A tryptophan in a loop, flanked by helices bearing both hydrophobic and charged side chains, marks the site on our target, a bacterial addiction module antidote protein of the HigA family.

The target sequence is: MTHTHPGGTIKDACLDELGLNVTDGAKVLGVTRNTLSRIVNGHSGISADMAIRLEKAGWSNADMWLRLQAAYDLAQARLHEDEIHVERYELA

The binder is a nanobody that starts as: QVQLVESGGGLVQAGGSLRLSCAASGFPFRLGEFAWYRQAPGKEREWVAAILLIFDEIKYADSVKGRFTISRDNAKNTVYLQMNSLKPEDTAVYYCYVRSARSYWGQGTQVTVSA

Co-folded model of the target and the binder:
């Protein structure tokens, strides 16, 4: 089971809804076009710095963006969950 | 800027139903953390229900579980509160709330439930 990369959410819920292209969005967020392009295309995750930039732009809050990133990361890790071997710890 | 416009309040007899609407604008709607609060005369504002739209996470206060339903229409940028089996103690001003970059409140809509 796969989840949409949170960069896609920036594109769909923020840029597309506001009629902004990546170049315009990058100007709003104070980053290079390439930096934002990597995120919206799923090649980079949302850092805490980027989450704060999104919040300052008025696009949700930083906590939400980091939660979206964490949910995605966990979903990706569960694709290979069977390879992660840990025994339950039992306290006496 | 960010606007929340509530509607649907009114006077209803006990056992009746009302549907409140909260039309939102000025922020990415689908990323909103919405809630309904209510405040009865002489009481503190209390949380009623919440919906975190992007995750479809819904929670209710114990006093309204099974009677109230929070929902949304993405096409209309609107969140609803369906209130069934209304009781006189549900009488209050109901406020729409959203957390986006900041917290925003609607102006409130009066709900009055007569015995």
């Amino acid at each position: 089971m796969t989840h949409t990369h949170p960069g896609g959410t920036i594109k769909d819920a923020c840029l597309d809804e506001l009629g902004l292209n990546v170049t315009d969005g990058a100007k709003v967020l104070g980053v290079t076009r390439n930096t934002l392009s990597r995120i919206v295309n799923g090649h980079s995750g949302i850092s805490a710095d980027m989450a704060i930039r999104l919040e300052k732009a008025g696009w949700s809050n930083a906590d939400m963006w980091l939660r979206l990133q964490a949910a995605y990361d966990l979903a990706q890790a569960r694709l290979h969950e069977d390879e992660i071997h840990v025994e339950r710890y039992e306290l006496a | 800027q960010v606007q929340l416009v509530e509607s649907g309040g009114g006077l209803v007899q006990a056992g009746g139903s009302l549907r409140l609407s909260c039309a939102a604008s000025g922020f990415p709607f689908r990323l909103g953390e919405f809630a309904w609060y209510r405040q009865a005369p002489g009481k503190e504002r209390e949380w009623v229900a919440a919906i975190l739209l992007i995750f479809d996470e819904i929670k209710y206060a114990d006093s309204v579980k099974g009677r109230f339903t929070i929902s949304r229409d993405n096409a209309k940028n609107t969140v609803y509160l369906q209130m069934n089996s209304l009781k006189p103690e549900d009488t209050a001003v109901y406020y729409c709330y959203v957390r986006s970059a900041r917290s925003y409140w609607g102006q409130g809509t009066q709900v009055t439930v007569s015995a």

Every structure and outcome here is a model's prediction, plausible but untested by experiment.

Initially, the binder's CDR1 lays Pro28 against that tryptophan, Trp59. CDR2 covers target Met64, Arg67 and Leu68, while CDR3 follows the target loop from Gly58 to Asn61.

The first mutant, R99S/A101P in CDR3, is predicted to impair binding. Serine gives up Arg99's salt bridge to target Asp63, and proline, which has no amide hydrogen, loses Ala101's backbone hydrogen bond with target Ser60. Either loss could be responsible.

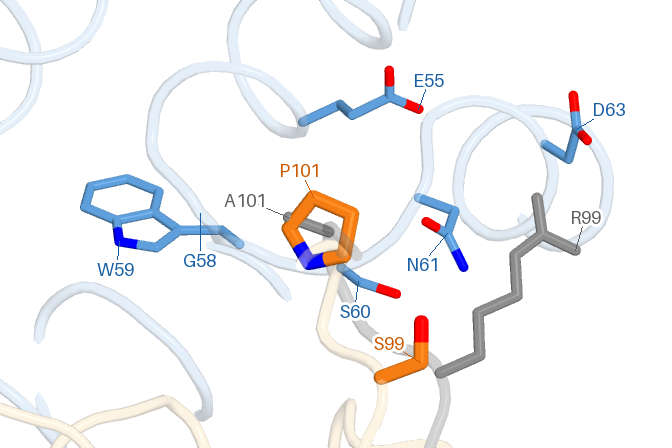
R99S/A101P near target Ser60, Asn61 and Asp63, with old side chains gray, new ones orange and target residues blue. The close-ups each come from a single predicted structure, whose polar contacts are dashed; the text counts only contacts that most of the models share.

L31D/F55W underperforms badly in silico. The binder's Leu31 normally rests on target Ala13, Ser60 and Trp65, and its Phe55 on target Met64, Arg67 and Leu68. The mutant cannot be placed reliably, so a buried charge or an oversized ring is only a guess at the cause.

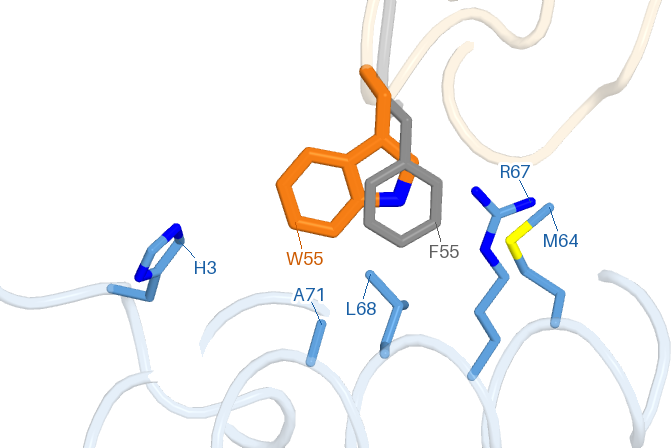
F55W overlaid on the earlier pose, beside target Met64, Arg67 and Leu68.

With L31H/E33L, predicted binding is again severely impaired. These CDR1 swaps put a polar ring on a largely hydrophobic patch and remove the carboxylate that hydrogen-bonds to target Asn61. No trustworthy pose emerges to tell the effects apart.

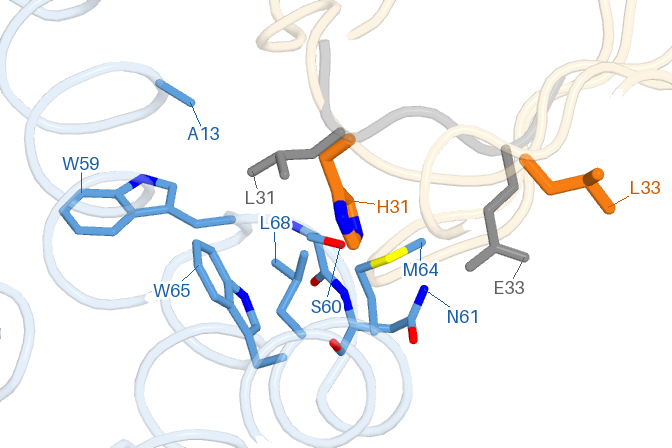
L31H/E33L overlaid on the earlier pose, near target Ala13, Asn61, Met64 and Trp65.

L31T/R99H underperforms the starting design in silico. The nanobody shifts, and its Thr31 touches target Thr9 and Ala13, leaving Ser60 and Trp65. Its His99 hydrogen-bonds to the backbone of target Gly58, but the Asp63 salt bridge is gone, as is binder Pro28's contact with target Trp59. The new contacts apparently fail to compensate.

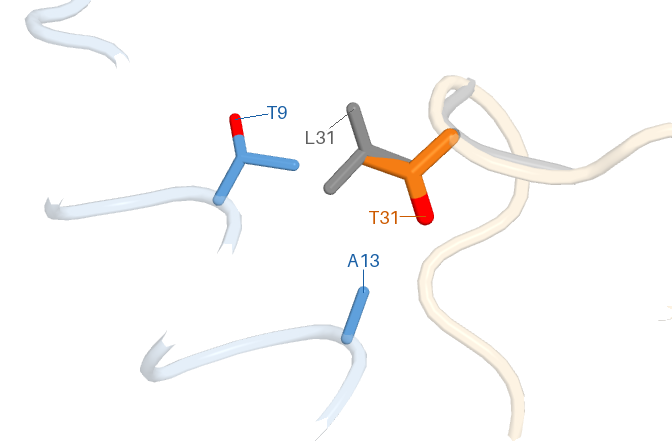
L31T beside target Thr9 and Ala13, with the old binder superposed on the new pose.

The single swap A101G is predicted to improve binding, and this mutant becomes the working design. Alanine's packing against target Glu55 and Gly58 disappears, but glycine keeps the backbone bond with Ser60 and adds one to Asn61. Binder Leu31, Arg99 and Ser100 also gain hydrogen bonds to this loop, although Ser100 loses one and packing on target Met64 thins. Removing the methyl probably lets the backbones fit together better.

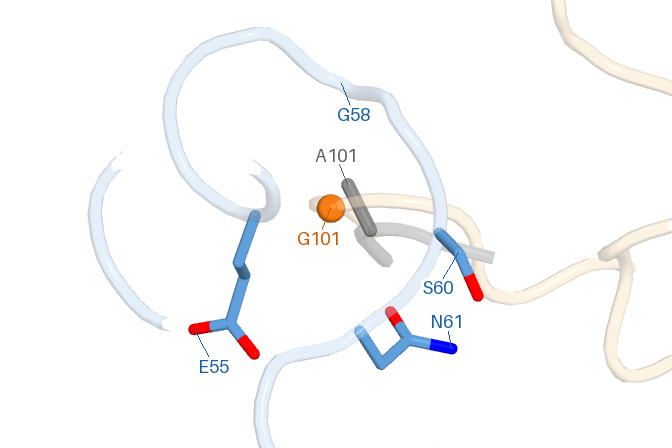
A101G alongside target Glu55, Gly58, Ser60 and Asn61.

R99Y/S100G underperforms this working design by a wide margin in silico. It removes both the charge that pairs with target Asp63 and the hydroxyl that bonds to the backbone of target Gly58 and Ser60. CDR3 may lose its anchoring, though the modelled pose is too uncertain to show it.

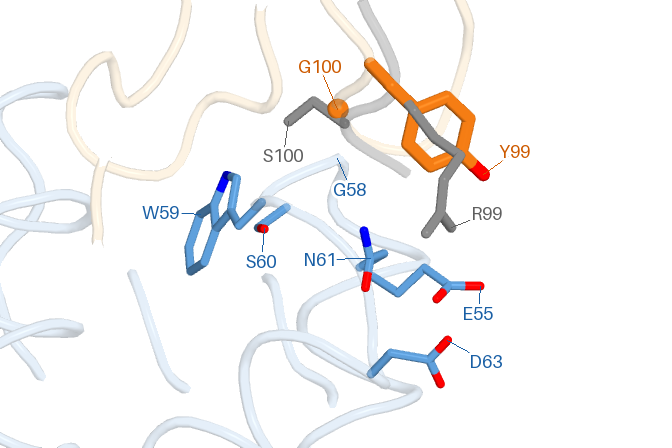
R99Y/S100G with target Asp63 and the Gly58 to Asn61 loop.

R30N/L31W is predicted to impair binding greatly. Beforehand, both binder residues touch target Ala13, and Leu31 also reaches target Ser60, Met64 and Trp65. Afterwards there is no dependable pose. Tryptophan may be too bulky for the leucine's place, but losing the arginine could also matter.

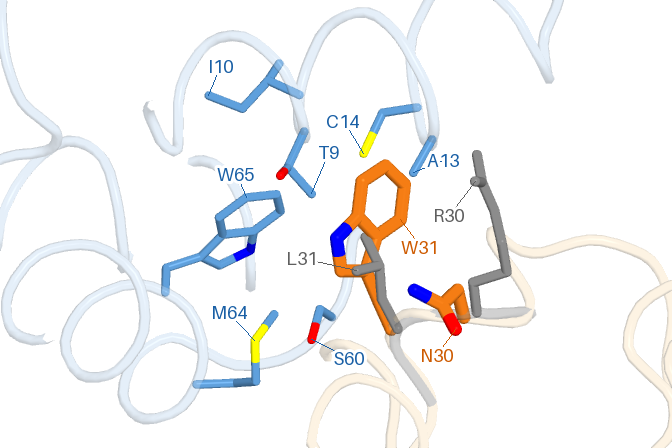
R30N/L31W overlaid on the earlier pose, among target Ala13, Ser60, Met64 and Trp65.

S100R, on its own, underperforms heavily in silico. The arginine still bonds to the backbone of target Gly58, but serine's bond to target Ser60 goes, along with the backbone bond between binder Gly101 and that same residue. Binder Pro28 also leaves target Trp59. A long side chain here seems to disturb the close fit along the loop.

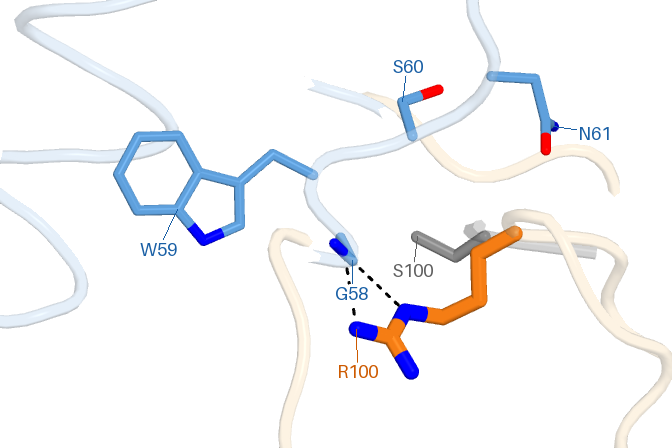
S100R beside target Gly58, Trp59, Ser60 and Asn61.

P28L/I54F outperforms the working design in silico, and both swaps are carried forward. In CDR1, Leu28 keeps proline's contacts with target Cys14 and Trp59 and extends to Glu17 and Leu18. In CDR2, Phe54 lies against target Thr9, Met64 and Leu68, where isoleucine touches Met1 and Met64. Broader hydrophobic coverage plausibly outweighs a few contacts lost elsewhere, though neither swap can claim the gain alone.

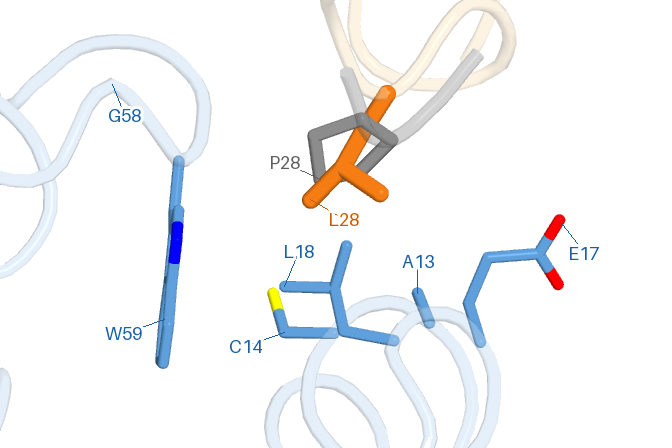
P28L among target Cys14, Glu17, Leu18 and Trp59.

For F55Q/G101D, the prediction is impaired binding. Glutamine abandons the ring's packing on target Met64 and Arg67 and touches only Met1. Aspartate rests on target Gly58 without glycine's backbone bonds to Ser60 and Asn61. Target Arg67 also changes salt-bridge partners, from binder Glu57 to Glu33, so the cost could arise in several places.

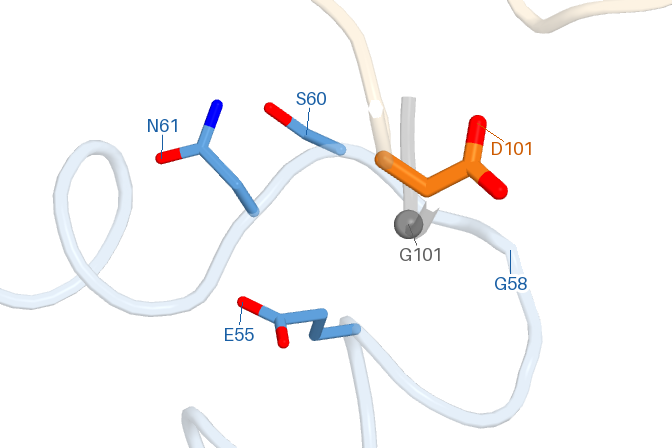
G101D near target Glu55, Gly58, Ser60 and Asn61.

G101H also underperforms in silico. Histidine leans on target Glu55 and Gly58, much as alanine does, but forfeits both backbone bonds to Ser60 and Asn61. Since this swap comes alone, it suggests that those bonds are worth more here than side-chain packing.

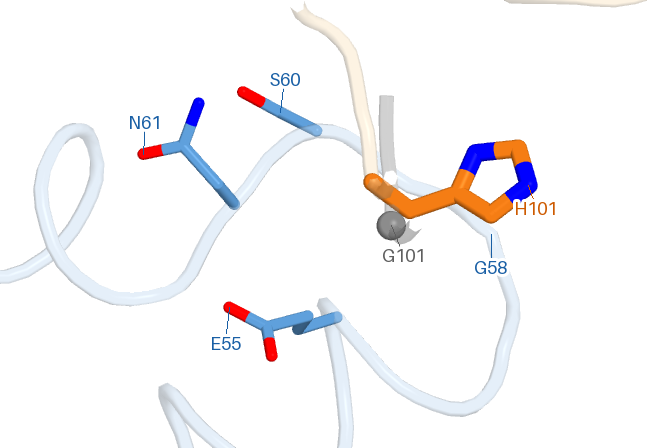
G101H with target Glu55, Gly58, Ser60 and Asn61.

F54I/R99D is predicted to impair binding sharply. Returning to isoleucine drops that position's contact with target Leu68. Aspartate hydrogen-bonds to target Asn61 but replaces Asp63's positive partner with a like charge, and binder Gly101 loses its bond with target Ser60. The charge reversal is a likely culprit, though it is not isolated.

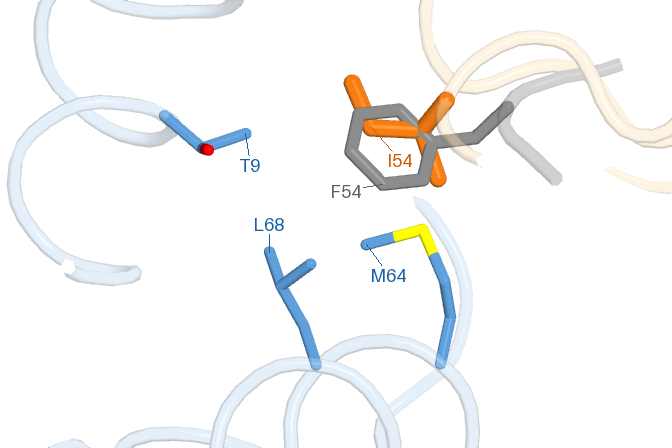
F54I against target Thr9, Met64 and Leu68.

L52N/S100T outperforms in silico and becomes the new working design. Binder position 52, in CDR2, only grazes the target with either side chain, and Thr100 makes the same hydrogen bond as serine to the backbone of target Gly58. The contacts do not explain this gain.

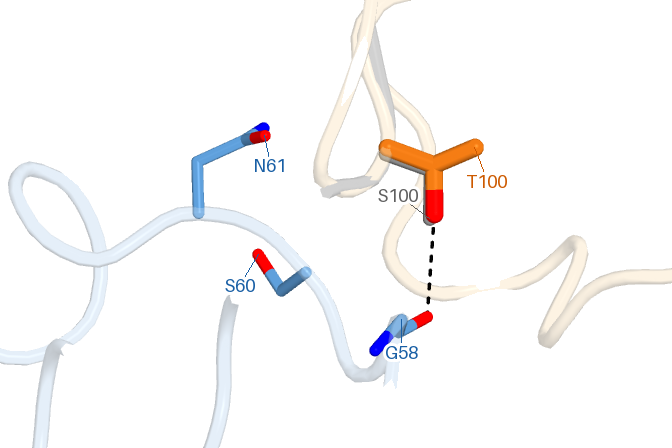
S100T next to target Gly58, Ser60 and Asn61.

L28Y/N52S substantially underperforms in silico. Tyrosine touches target Ala13 and Glu17, giving up leucine's contacts with Cys14, Leu18 and Trp59, while binder position 52 remains peripheral. The simplest reading is that the rigid ring fits this patch poorly, although the serine may contribute.

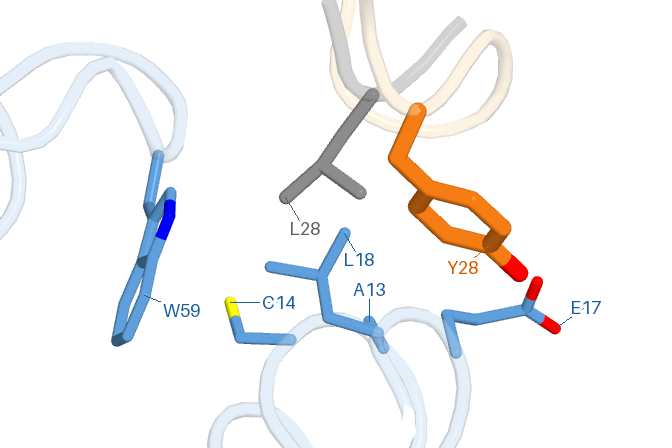
L28Y among target Ala13, Cys14, Glu17, Leu18 and Trp59.

Binding is predicted to be strongly impaired by R99D/S103E. The salt bridge to target Asp63 vanishes, aspartate scarcely reaches target Asn61, and binder Gly101 loses both backbone bonds. Binder position 103 makes no lasting contact before or after, but adding two carboxylates near an acidic surface is probably unfavorable.

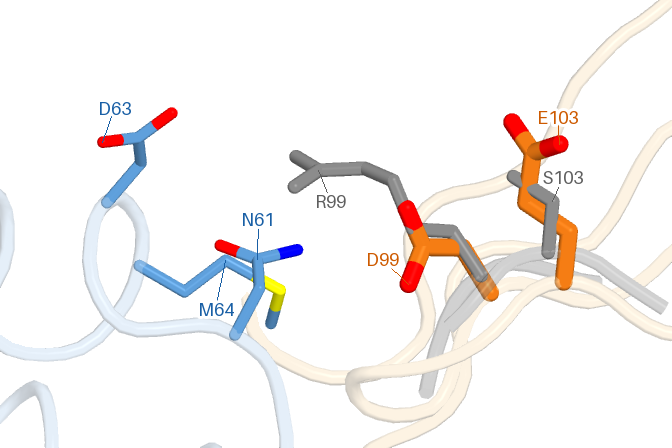
R99D/S103E with target Asn61, Asp63 and Met64.

R30S/G101L underperforms markedly in silico. Binder Arg30 has no stable target contact in the working design, whereas Gly101 bonds to target Ser60 and Asn61. Crowding by leucine would fit the other swaps at 101, but there is no reliable pose to confirm it.

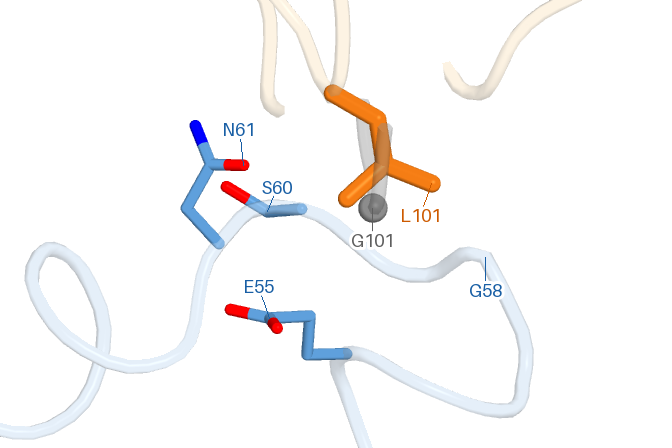
G101L beside target Glu55, Gly58, Ser60 and Asn61.

The best design overall carries P28L/L52N/I54F/S100T/A101G. It far outperforms the starting nanobody in silico, and its interface is modelled with confidence.

Its sequence is: QVQLVESGGGLVQAGGSLRLSCAASGFLFRLGEFAWYRQAPGKEREWVAAINLFFDEIKYADSVKGRFTISRDNAKNTVYLQMNSLKPEDTAVYYCYVRTGRSYWGQGTQVTVSA

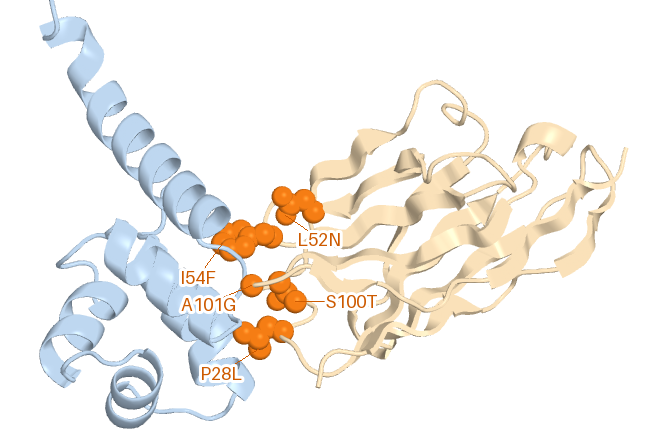
The whole final complex, with the target pale blue, the binder pale orange and side chains that differ from the start as orange spheres.

What the predictions favor on this target is a close backbone fit along its loop, supported by hydrophobic packing on its helices. The clearest preference is glycine at binder position 101, bonding to target Ser60 and Asn61. Beside it, position 100 suits a small hydroxyl side chain, threonine or serine, that reaches the backbone of target Gly58. Position 99 suits arginine, paired with target Asp63: every mutant that replaces it underperforms, though each carries a second swap.

On the helices, where the evidence also comes from paired swaps, the favored binder has leucine at 28 against target Cys14, Leu18 and the adjoining Trp59, leucine at 31 against target Ala13, and phenylalanines at 54 and 55 over target Met64 and Leu68. Binder Glu33 hydrogen-bonds to target Asn61, and binder Glu57, which is never varied, pairs with target Arg67. The predictions argue against any side chain at 101, arginine at 100, an acid at 99, tyrosine at 28, and polar or oversized replacements at 31 and 55.